# Side-chain changes in a minibinder for FtsA

The target was the cell division protein FtsA from the Terrabacteria group.

Target sequence: MLKISDGAIVDVGGGTTGISILKDSKVIYVADEPTGGTHFSLVIAGAYKMPFEEADTYKRDEKNHKELTPVIKPVVDKVSSIINTHIKNHDVSEVYLVGGTCCFNNIEEMIEIYIKIPTIKPKNPLFVTPLGIALNCTQEIME

Starting minibinder sequence: SNYLMLIVLMIKFLQAAKKNGLDIKKAEKDFKKVAKEDLKKFPKYITDELIQQALDIMKEYFANQ

Predicted starting complex, target first:
């Protein structure tokens, strides 16, 4: 859970990774980069020689995640490097992952190992709506 | 990334609500002031439309609590 006023929110979406940094309840930084969930599916498709749509479906089934982890690790490392580039000049103490790609099992651990900053994601992947995520991030306020 | 910015704007509304003891009318006033400053700083990412969208969702949420 993000502290009410500080940290980075990272959206690993379909085609992009978006980053917003909050400090003292203010947005101090916003950026995006053209790397996201489709790049995970493309690497799987290439490695397994299957169509993109089949690879995308295969990726979403959590039973396949352990097998797929070494296949997608280079893309996870790229995403982690992007996060580092954008946070390095800011005092970021926590990263909160959002977006569909955060449903990949243990991706937050892989990113945290790379960036050396606590990295968390929603505990319930069904809370992917902006409202649900915002409430999760600030649950202390609303209880 | 509208998805990310909506999340950020809703978090800011919730922070304003906490600061004002859940007085939603005061929270709305504070939220609008800060969000307009954010729009001026990041016009590529934050728009009046996104600010209003976040505000509408948060007001509806609190009306149903």
């Amino acid at each position: 859970m993000l502290k009410i006023s500080d940290g980075a929110i990272v959206d690993v979406g379909g085609g992009t990774t978006g980053i917003s940094i909050l400090k003292d309840s203010k947005v101090i930084y916003v950026a995006d980069e053209p790397t996201g969930g489709t790049h995970f599916s493309l690497v799987i498709a290439g490695a397994y020689k299957m169509p993109f749509e089949e690879a995308d479906t295969y990726k979403r089934d959590e039973k396949n995640h352990k097998e797929l982890t070494p296949v997608i690790k280079p893309v996870v490392d790229k995403v982690s490097s992007i996060i580092n580039t954008h946070i390095k000049n800011h005092d970021v103490s926590e990263v909160y992952l959002v977006g569909g790609t955060c449903c990949f099992n243990n991706i937050e651990e892989m990113i945290e190992i790379y960036i050396k900053i606590p990295t968390i994601k929603p505990k319930n992947p069904l809370f992917v709506t902006p409202l649900g995520i915002a409430l999760n991030c600030t649950q202390e306020i609303m209880e | 990334s509208n998805y990310l910015m909506l999340i950020v704007l809703m978090i800011k509304f919730l922070q304003a609500a906490k600061k004002n003891g859940l007085d939603i009318k005061k929270a709305e006033k504070d939220f609008k002031k800060v969000a307009k400053e954010d729009l001026k700083k990041f016009p590529k990412y934050i728009t009046d439309e996104l600010i209003q969208q976040a505000l509408d969702i948060m007001k509806e949420y609190f009306a149903n609590q």

All structures and binding outcomes below were predicted by computer, and none was measured.

## Candidate 1: Leu4→Phe + Ile11→Leu

This pair was predicted to be severely damaging. In the binder's first helix, Leu4 had rested on the target's strand residues Ile9, Asp11, Gly18, Ile19 and Ser20, and Ile11 on the target's helical Ala134, Cys137 and Thr138. The candidate yielded no reliable bound structure. Both new residues were still hydrophobic, so shape may have been the problem, though neither could be blamed individually.

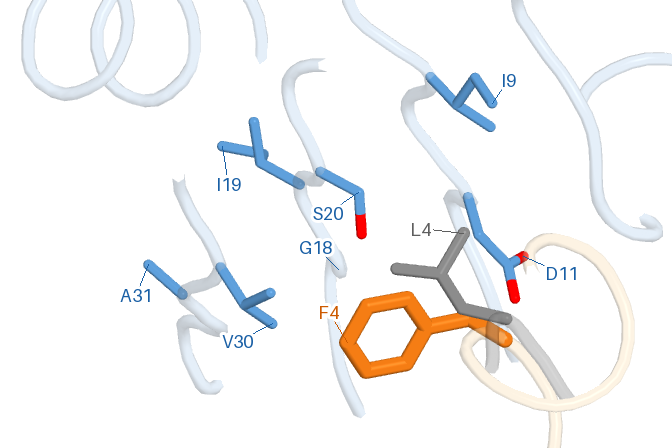
Binder Leu4→Phe near target Ile9, Asp11 and Gly18 to Ser20, with the old side chain gray, the new one orange and target residues blue. In every panel, a dashed line is a polar contact in that particular model; the text follows the consensus of the predictions, so the two can differ.

## Candidate 2: Leu4→Lys + Asp38→Ser

The candidate ranked far worse than the parent, still the starting design, and its placement on FtsA was uncertain. Lysine put a charge where leucine had packed against the strands, and burying it could be costly even near target Asp11. Serine also shortened a second-helix side chain that had leaned on target Val27.

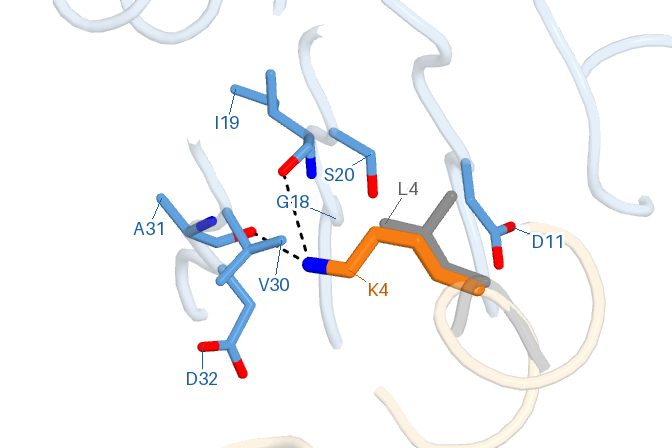
Binder Leu4→Lys beside target Asp11, Gly18, Ile19, Ser20 and Asp32.

## Candidate 3: Met10→Leu + Val34→Glu

These changes were predicted to be advantageous, and the candidate became the parent. Leu10, in the first helix, kept methionine's contacts with target Pro130 and Leu131 using a less flexible side chain. In the second helix, Val34 had only grazed target Ser25, whereas Glu34 formed a salt bridge with target Lys26. Either change could have supplied the gain, which came despite binder Tyr3 losing contact with target Ile133.

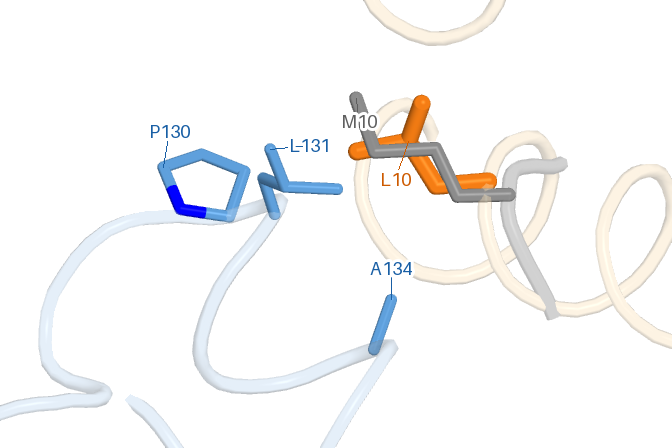
Binder Met10→Leu with target Pro130, Leu131 and Ala134.

## Candidate 4: Gln15→Val + Gln52→Glu

This candidate was predicted to bind better, and both changes were carried forward. Val15, in the first helix, still lay against the target's loop residue Ser25 but gave up glutamine's hydrogen bond to it, suggesting that the bond was dispensable. Position 52, in the third helix, had no lasting target contact before or after. The contacts left the improvement unexplained.

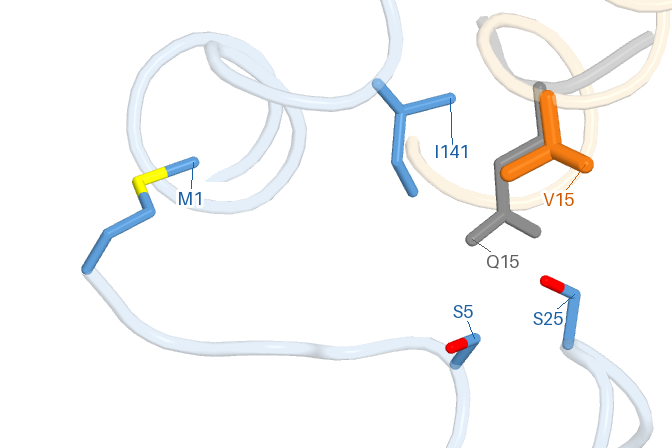
Binder Gln15→Val near target Met1, Ser5, Ser25 and Ile141.

## Candidate 5: Leu4→His + Tyr45→Trp

The pair ranked worse than the parent. His4 made hydrogen bonds to target Ser20 and Asp32 but lost leucine's packing on target Ile9. Binder Tyr45, in a loop, had covered target Val30 and Ala31 and hydrogen-bonded to Asp32, while the larger tryptophan found no stable contact. The salt bridge from binder Glu34 also disappeared. The new polar bonds apparently did not repay these losses.

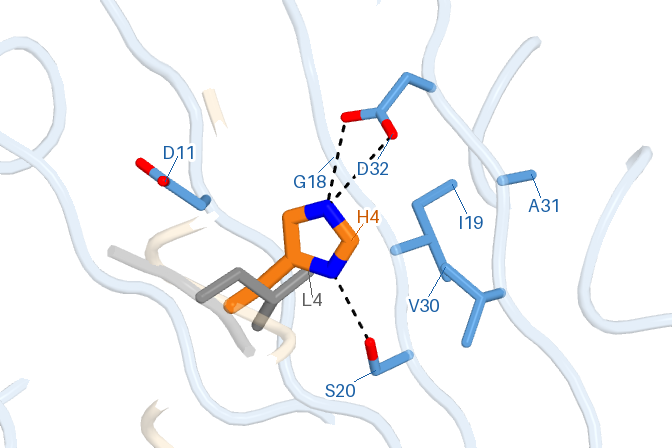
Binder Leu4→His among target Asp11, Gly18 to Ser20 and Val30 to Asp32.

## Candidate 6: Leu4→Val + Asp38→Met

Predicted binding was much worse with this combination. The shorter Val4 reached target Ile9 and Asp11 but no longer Gly18, Ile19 or Ser20. Met38 settled on target Val27, which aspartate only brushed in this parent. Elsewhere, binder Val15 left target Ser25, and the polar links from binder Glu34 and Tyr45 broke. An underfilled site at position 4 may have loosened this side of the interface, although methionine could have contributed.

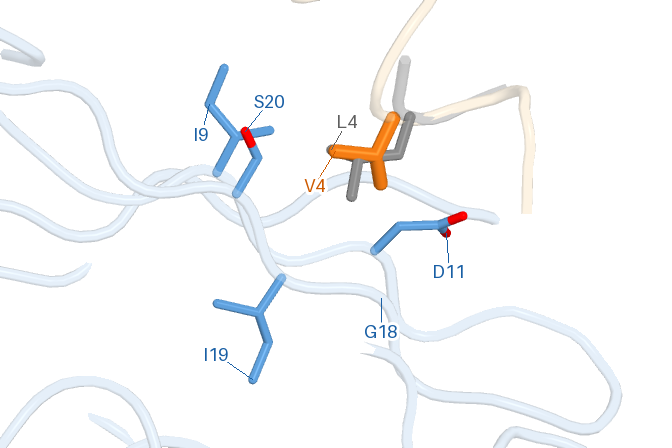
Binder Leu4→Val with target Ile9, Asp11, Gly18, Ile19 and Ser20.

## Candidate 7: Tyr3→Ala + Tyr45→Phe

Together these changes were predicted to be damaging. Tyr3, near the start of the first helix, had packed against target Asp11, Val98 and Pro130, whereas alanine kept only a faint contact with Asp11. Phe45 stayed on target Val30 and Ala31 and touched Asp32, but had no hydroxyl to bond with it. Either the lost ring or the lost hydrogen bond could explain the decline.

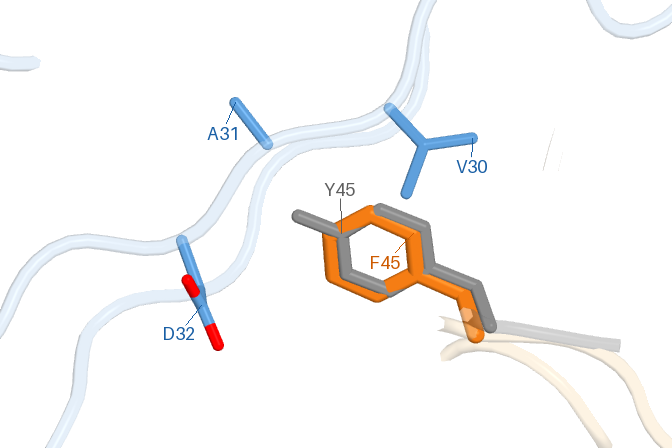
Binder Tyr45→Phe beside target Val30, Ala31 and Asp32.

## Candidate 8: Tyr61→Met

This single change ranked worse. In the binder's third helix, both tyrosine and methionine contacted target Leu131 and Leu135, so no lost partner accounted for the result. A broad, rigid ring may have covered these leucines better than a narrow, flexible chain.

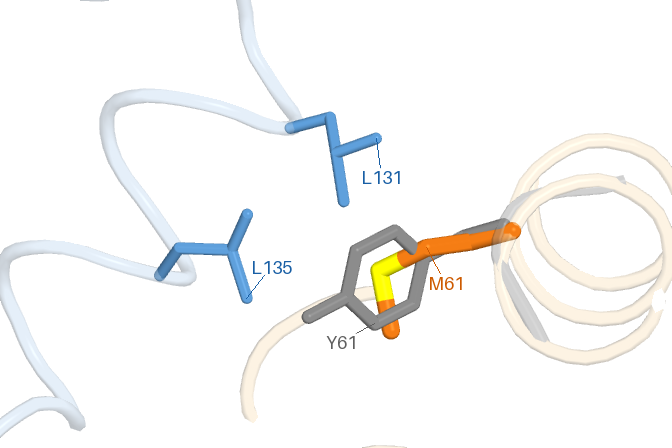
Binder Tyr61→Met against target Leu131 and Leu135.

## Candidate 9: Lys44→Arg + Tyr45→Glu

The candidate was predicted to bind far worse. In the binder's loop, Lys44 had only skimmed target Asp32, and arginine made no persistent contact. Glu45 retained target Val30 but lost tyrosine's packing on Ala31 and its hydrogen bond to Asp32. Replacing an aromatic hydrogen-bond donor with a negative charge near an aspartate was the likelier cause, although it was not tried alone.

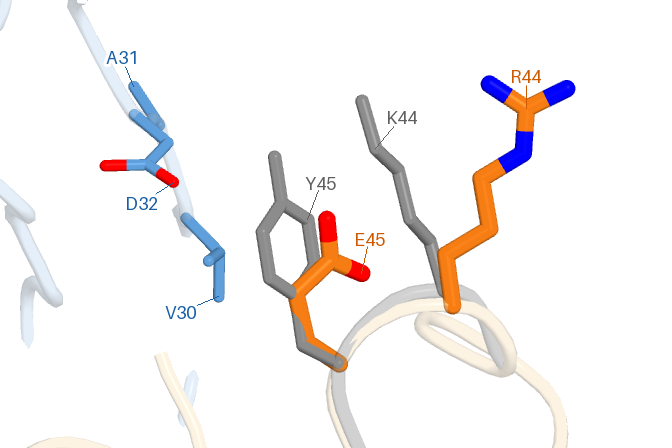
Binder Lys44→Arg + Tyr45→Glu near target Val30, Ala31 and Asp32.

## Candidate 10: Asp38→Tyr

Tyrosine was predicted to be tolerated, ranking about level with the parent, and was not kept. Where aspartate had hardly reached target Val27, tyrosine packed against it and hydrogen-bonded to its backbone. Binder Lys12 also gained contact with target Ser25. These additions brought no clear predicted benefit.

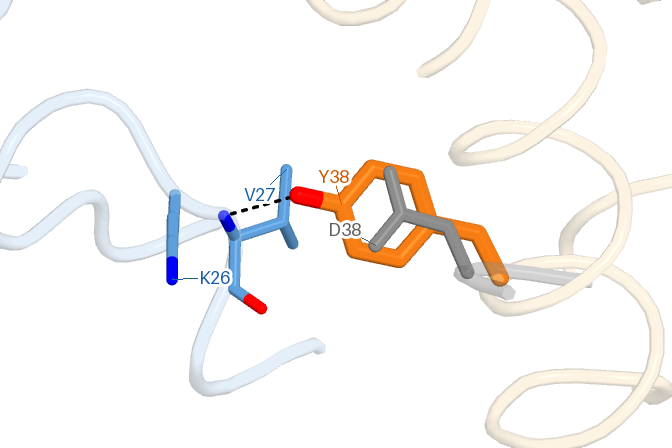
Binder Asp38→Tyr next to target Lys26 and Val27.

## Candidate 11: Leu10→Ala + Val15→Met

These changes ranked worse. Ala10 lost leucine's packing on target Pro130 and Leu131, keeping only glancing contacts with Pro130 and Ala134. Met15 stayed on target Ser25 and extended to Thr138. The extra reach may have failed to offset a gap over the hydrophobic target helix, but the two effects were not separated.

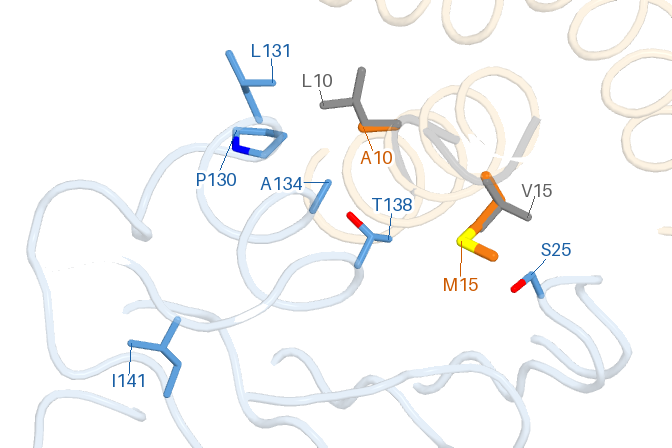
Binder Leu10→Ala + Val15→Met with target Ser25, Pro130, Leu131, Ala134, Thr138 and Ile141.

## Candidate 12: Asp38→Trp

Tryptophan was predicted to be damaging here. It packed on target Val27 more fully than aspartate had, but without the backbone hydrogen bond that tyrosine had made. The Glu34 salt bridge and the Tyr45 hydrogen bond from the binder were both lost. Since tyrosine had been tolerated, the still bulkier indole may have shifted the binder along the target's strands.

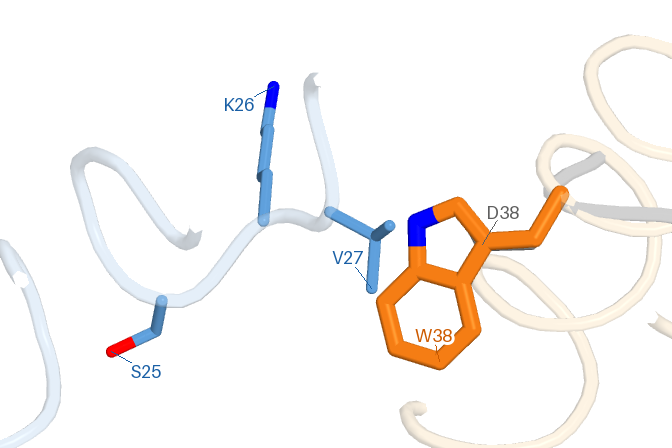
Binder Asp38→Trp beside target Ser25, Lys26 and Val27.

## Candidate 13: Val8→Gln

With glutamine, the binder was predicted to bind worse. Val8, in the first helix, had lightly touched target Ile9, Ser20, Leu22 and Val27. Gln8 packed on Val27 alone, and binder Glu34 lost its salt bridge to target Lys26. A longer, polar side chain probably suited this largely nonpolar spot less well.

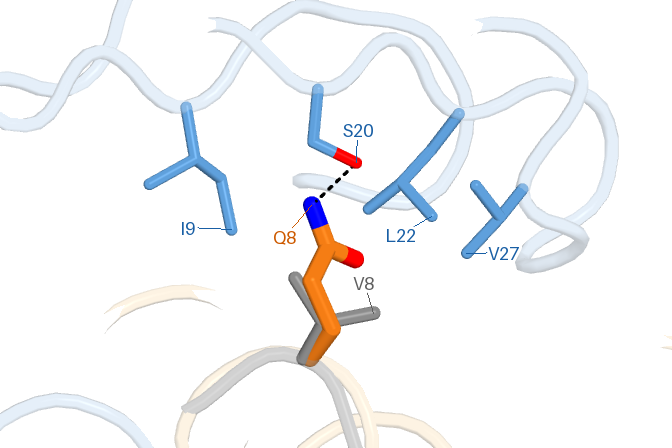
Binder Val8→Gln among target Ile9, Ser20, Leu22 and Val27.

## Candidate 14: Ile7→Met

This change ranked far worse. Like isoleucine, Met7 in the first helix contacted target Val98, Pro130 and Ile133, and binder Tyr3 even regained Ile133. The contacts did not explain so large a drop. One inference was that this hydrophobic site needed isoleucine's compact, branched shape.

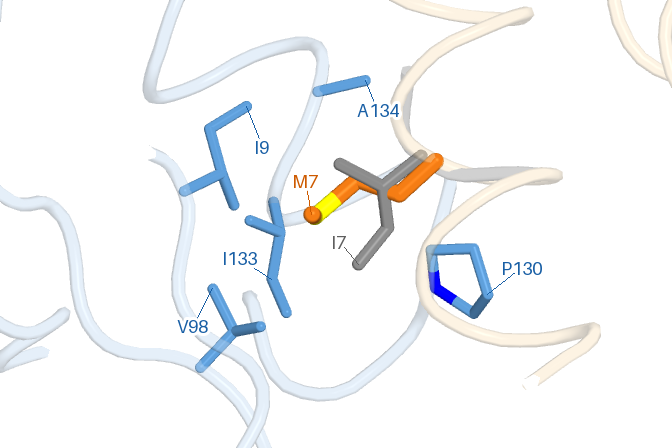
Binder Ile7→Met with target Ile9, Val98, Pro130, Ile133 and Ala134.

## Candidate 15: Lys12→Thr

Threonine was predicted to be advantageous and joined the parent. Lys12, in the first helix, had made only marginal contacts with target Ser25, Lys26 and Val27, and Thr12 made no consistent ones. However, binder Val8 now packed on target Val27, and binder Glu34 on target Lys26. Removing a long, positive side chain near another lysine may have let these neighbors settle closer.

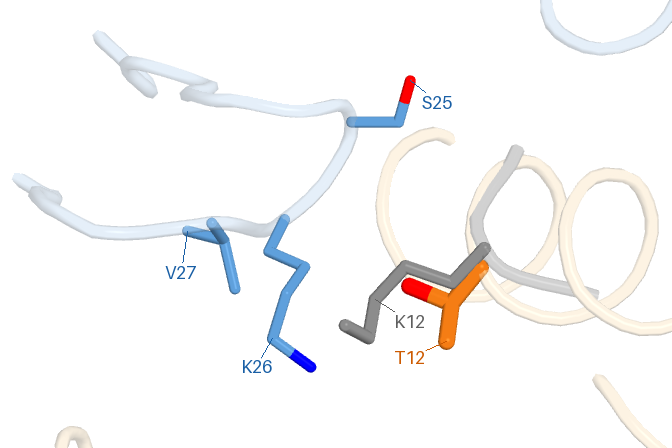
Binder Lys12→Thr near target Ser25, Lys26 and Val27.

## Candidate 16: Lys18→Leu

The candidate ranked worse than the new parent. Neither lysine nor leucine at this first-helix position held a contact with FtsA, so the interface offered no direct explanation. Leucine may have added exposed hydrophobic surface or removed a useful charge.

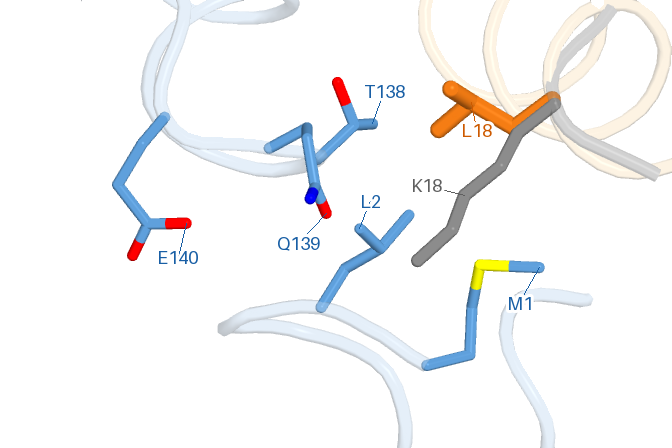
Binder Lys18→Leu with target Met1, Leu2, Thr138, Gln139 and Glu140.

## Candidate 17: Ser1→Thr + Leu4→His

Predicted binding was worse for this pair. The binder's N-terminal Ser1 had hydrogen-bonded to target Asp11, and threonine lost that contact. This time His4 kept all of leucine's partners and added a hydrogen bond to target Ser20. The decline could have come from the missing terminal bond or from partly burying a polar ring, as histidine had now appeared in two lower-ranked pairs.

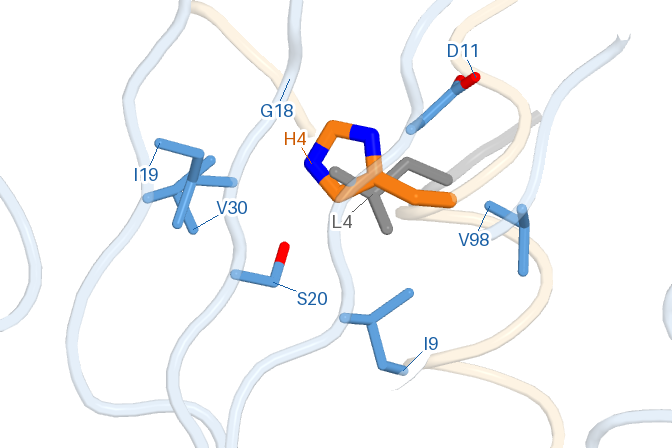
Binder Leu4→His among target Ile9, Asp11, Gly18 to Ser20, Val30 and Val98.

## Candidate 18: Ile7→Tyr + Tyr45→Val

The combination was predicted to be highly damaging, and no trustworthy bound arrangement emerged. Tyrosine put a large ring where Ile7 had fitted against target Val98, Pro130 and Ile133. Valine removed the ring and hydroxyl that Tyr45 had presented to target Val30, Ala31 and Asp32. Crowding at position 7 would fit the earlier sensitivity to methionine, though either change could have been responsible.

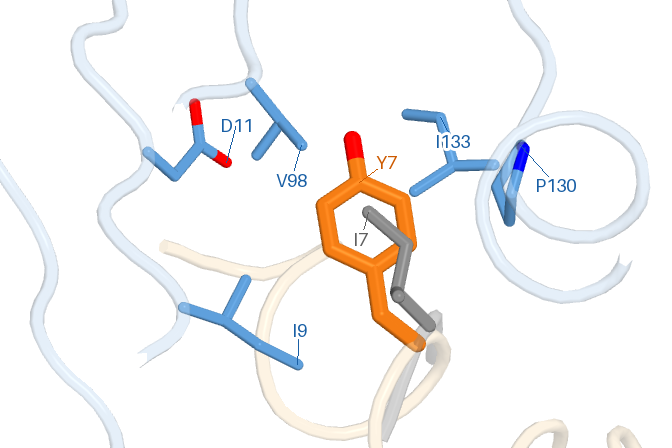
Binder Ile7→Tyr with target Ile9, Asp11, Val98, Pro130 and Ile133.

## Candidate 19: Tyr3→Gln + Leu10→Ala

This candidate ranked much worse. In this parent, Tyr3 packed on target Asp11, Val98, Pro130 and Ile133 and hydrogen-bonded to the backbone of Val128, whereas glutamine only skimmed the area. Ala10 again gave up leucine's packing on target Pro130 and Leu131, and binder Glu34 stopped packing on target Lys26. Weakening two supports around Pro130 at once plausibly explained the large decline.

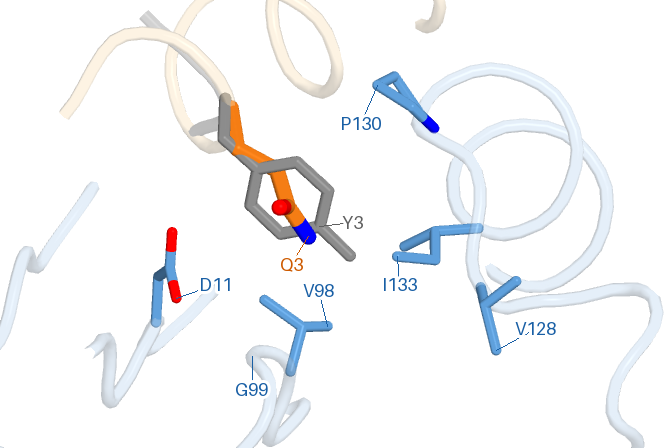
Binder Tyr3→Gln near target Asp11, Val98, Gly99, Val128, Pro130 and Ile133.

## The resulting design

Candidate 15 was the best overall, carrying Met10→Leu + Lys12→Thr + Gln15→Val + Val34→Glu + Gln52→Glu. It ranked far better than the starting design, and its interface was predicted with confidence.

Final sequence: SNYLMLIVLLITFLVAAKKNGLDIKKAEKDFKKEAKEDLKKFPKYITDELIEQALDIMKEYFANQ

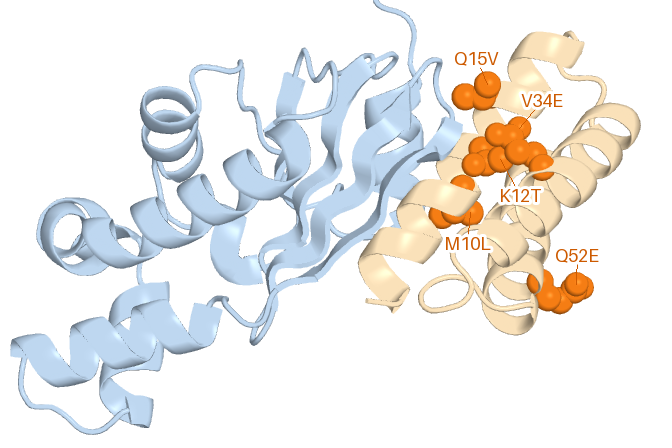
The final complex, with the target pale blue, the binder pale orange and the side chains that differ from the start as orange spheres.

## What this target wants from a binder

The predictions favored a closely fitted, mostly hydrophobic first helix. Binder Leu4 lay on the target strands around Ile9 and Ser20, Ile7 on target Val98, Pro130 and Ile133, and Leu10 on target Pro130 and Leu131. Binder Ile11 and Leu14 continued along the target helix at Ala134 and Thr138. Shape seemed to matter, since even methionine at position 7 was strongly disfavored. Every candidate that replaced Leu4 also ranked lower, though each carried another change.

The favored design also kept three tyrosines. Tyr3 combined packing near target Pro130 with a backbone hydrogen bond to Val128, Tyr45 covered target Val30 and Ala31 while bonding to Asp32, and Tyr61 lay on target Leu131 and Leu135. Only the preference at position 61 was shown by a single change. Binder Phe42, Ile57 and Met58 added packing but were never varied.

Near target Ser25 to Val27, the predictions favored valine over glutamine at binder position 8 and threonine over lysine at 12. Val15 and Glu34, the latter beside target Lys26, each arrived in a favorable pair. They argued against tryptophan at 38, leucine at 18, and combinations that shrank the main packing residues or placed charges among them. Extra contacts or hydrogen bonds alone did not reliably improve predicted binding.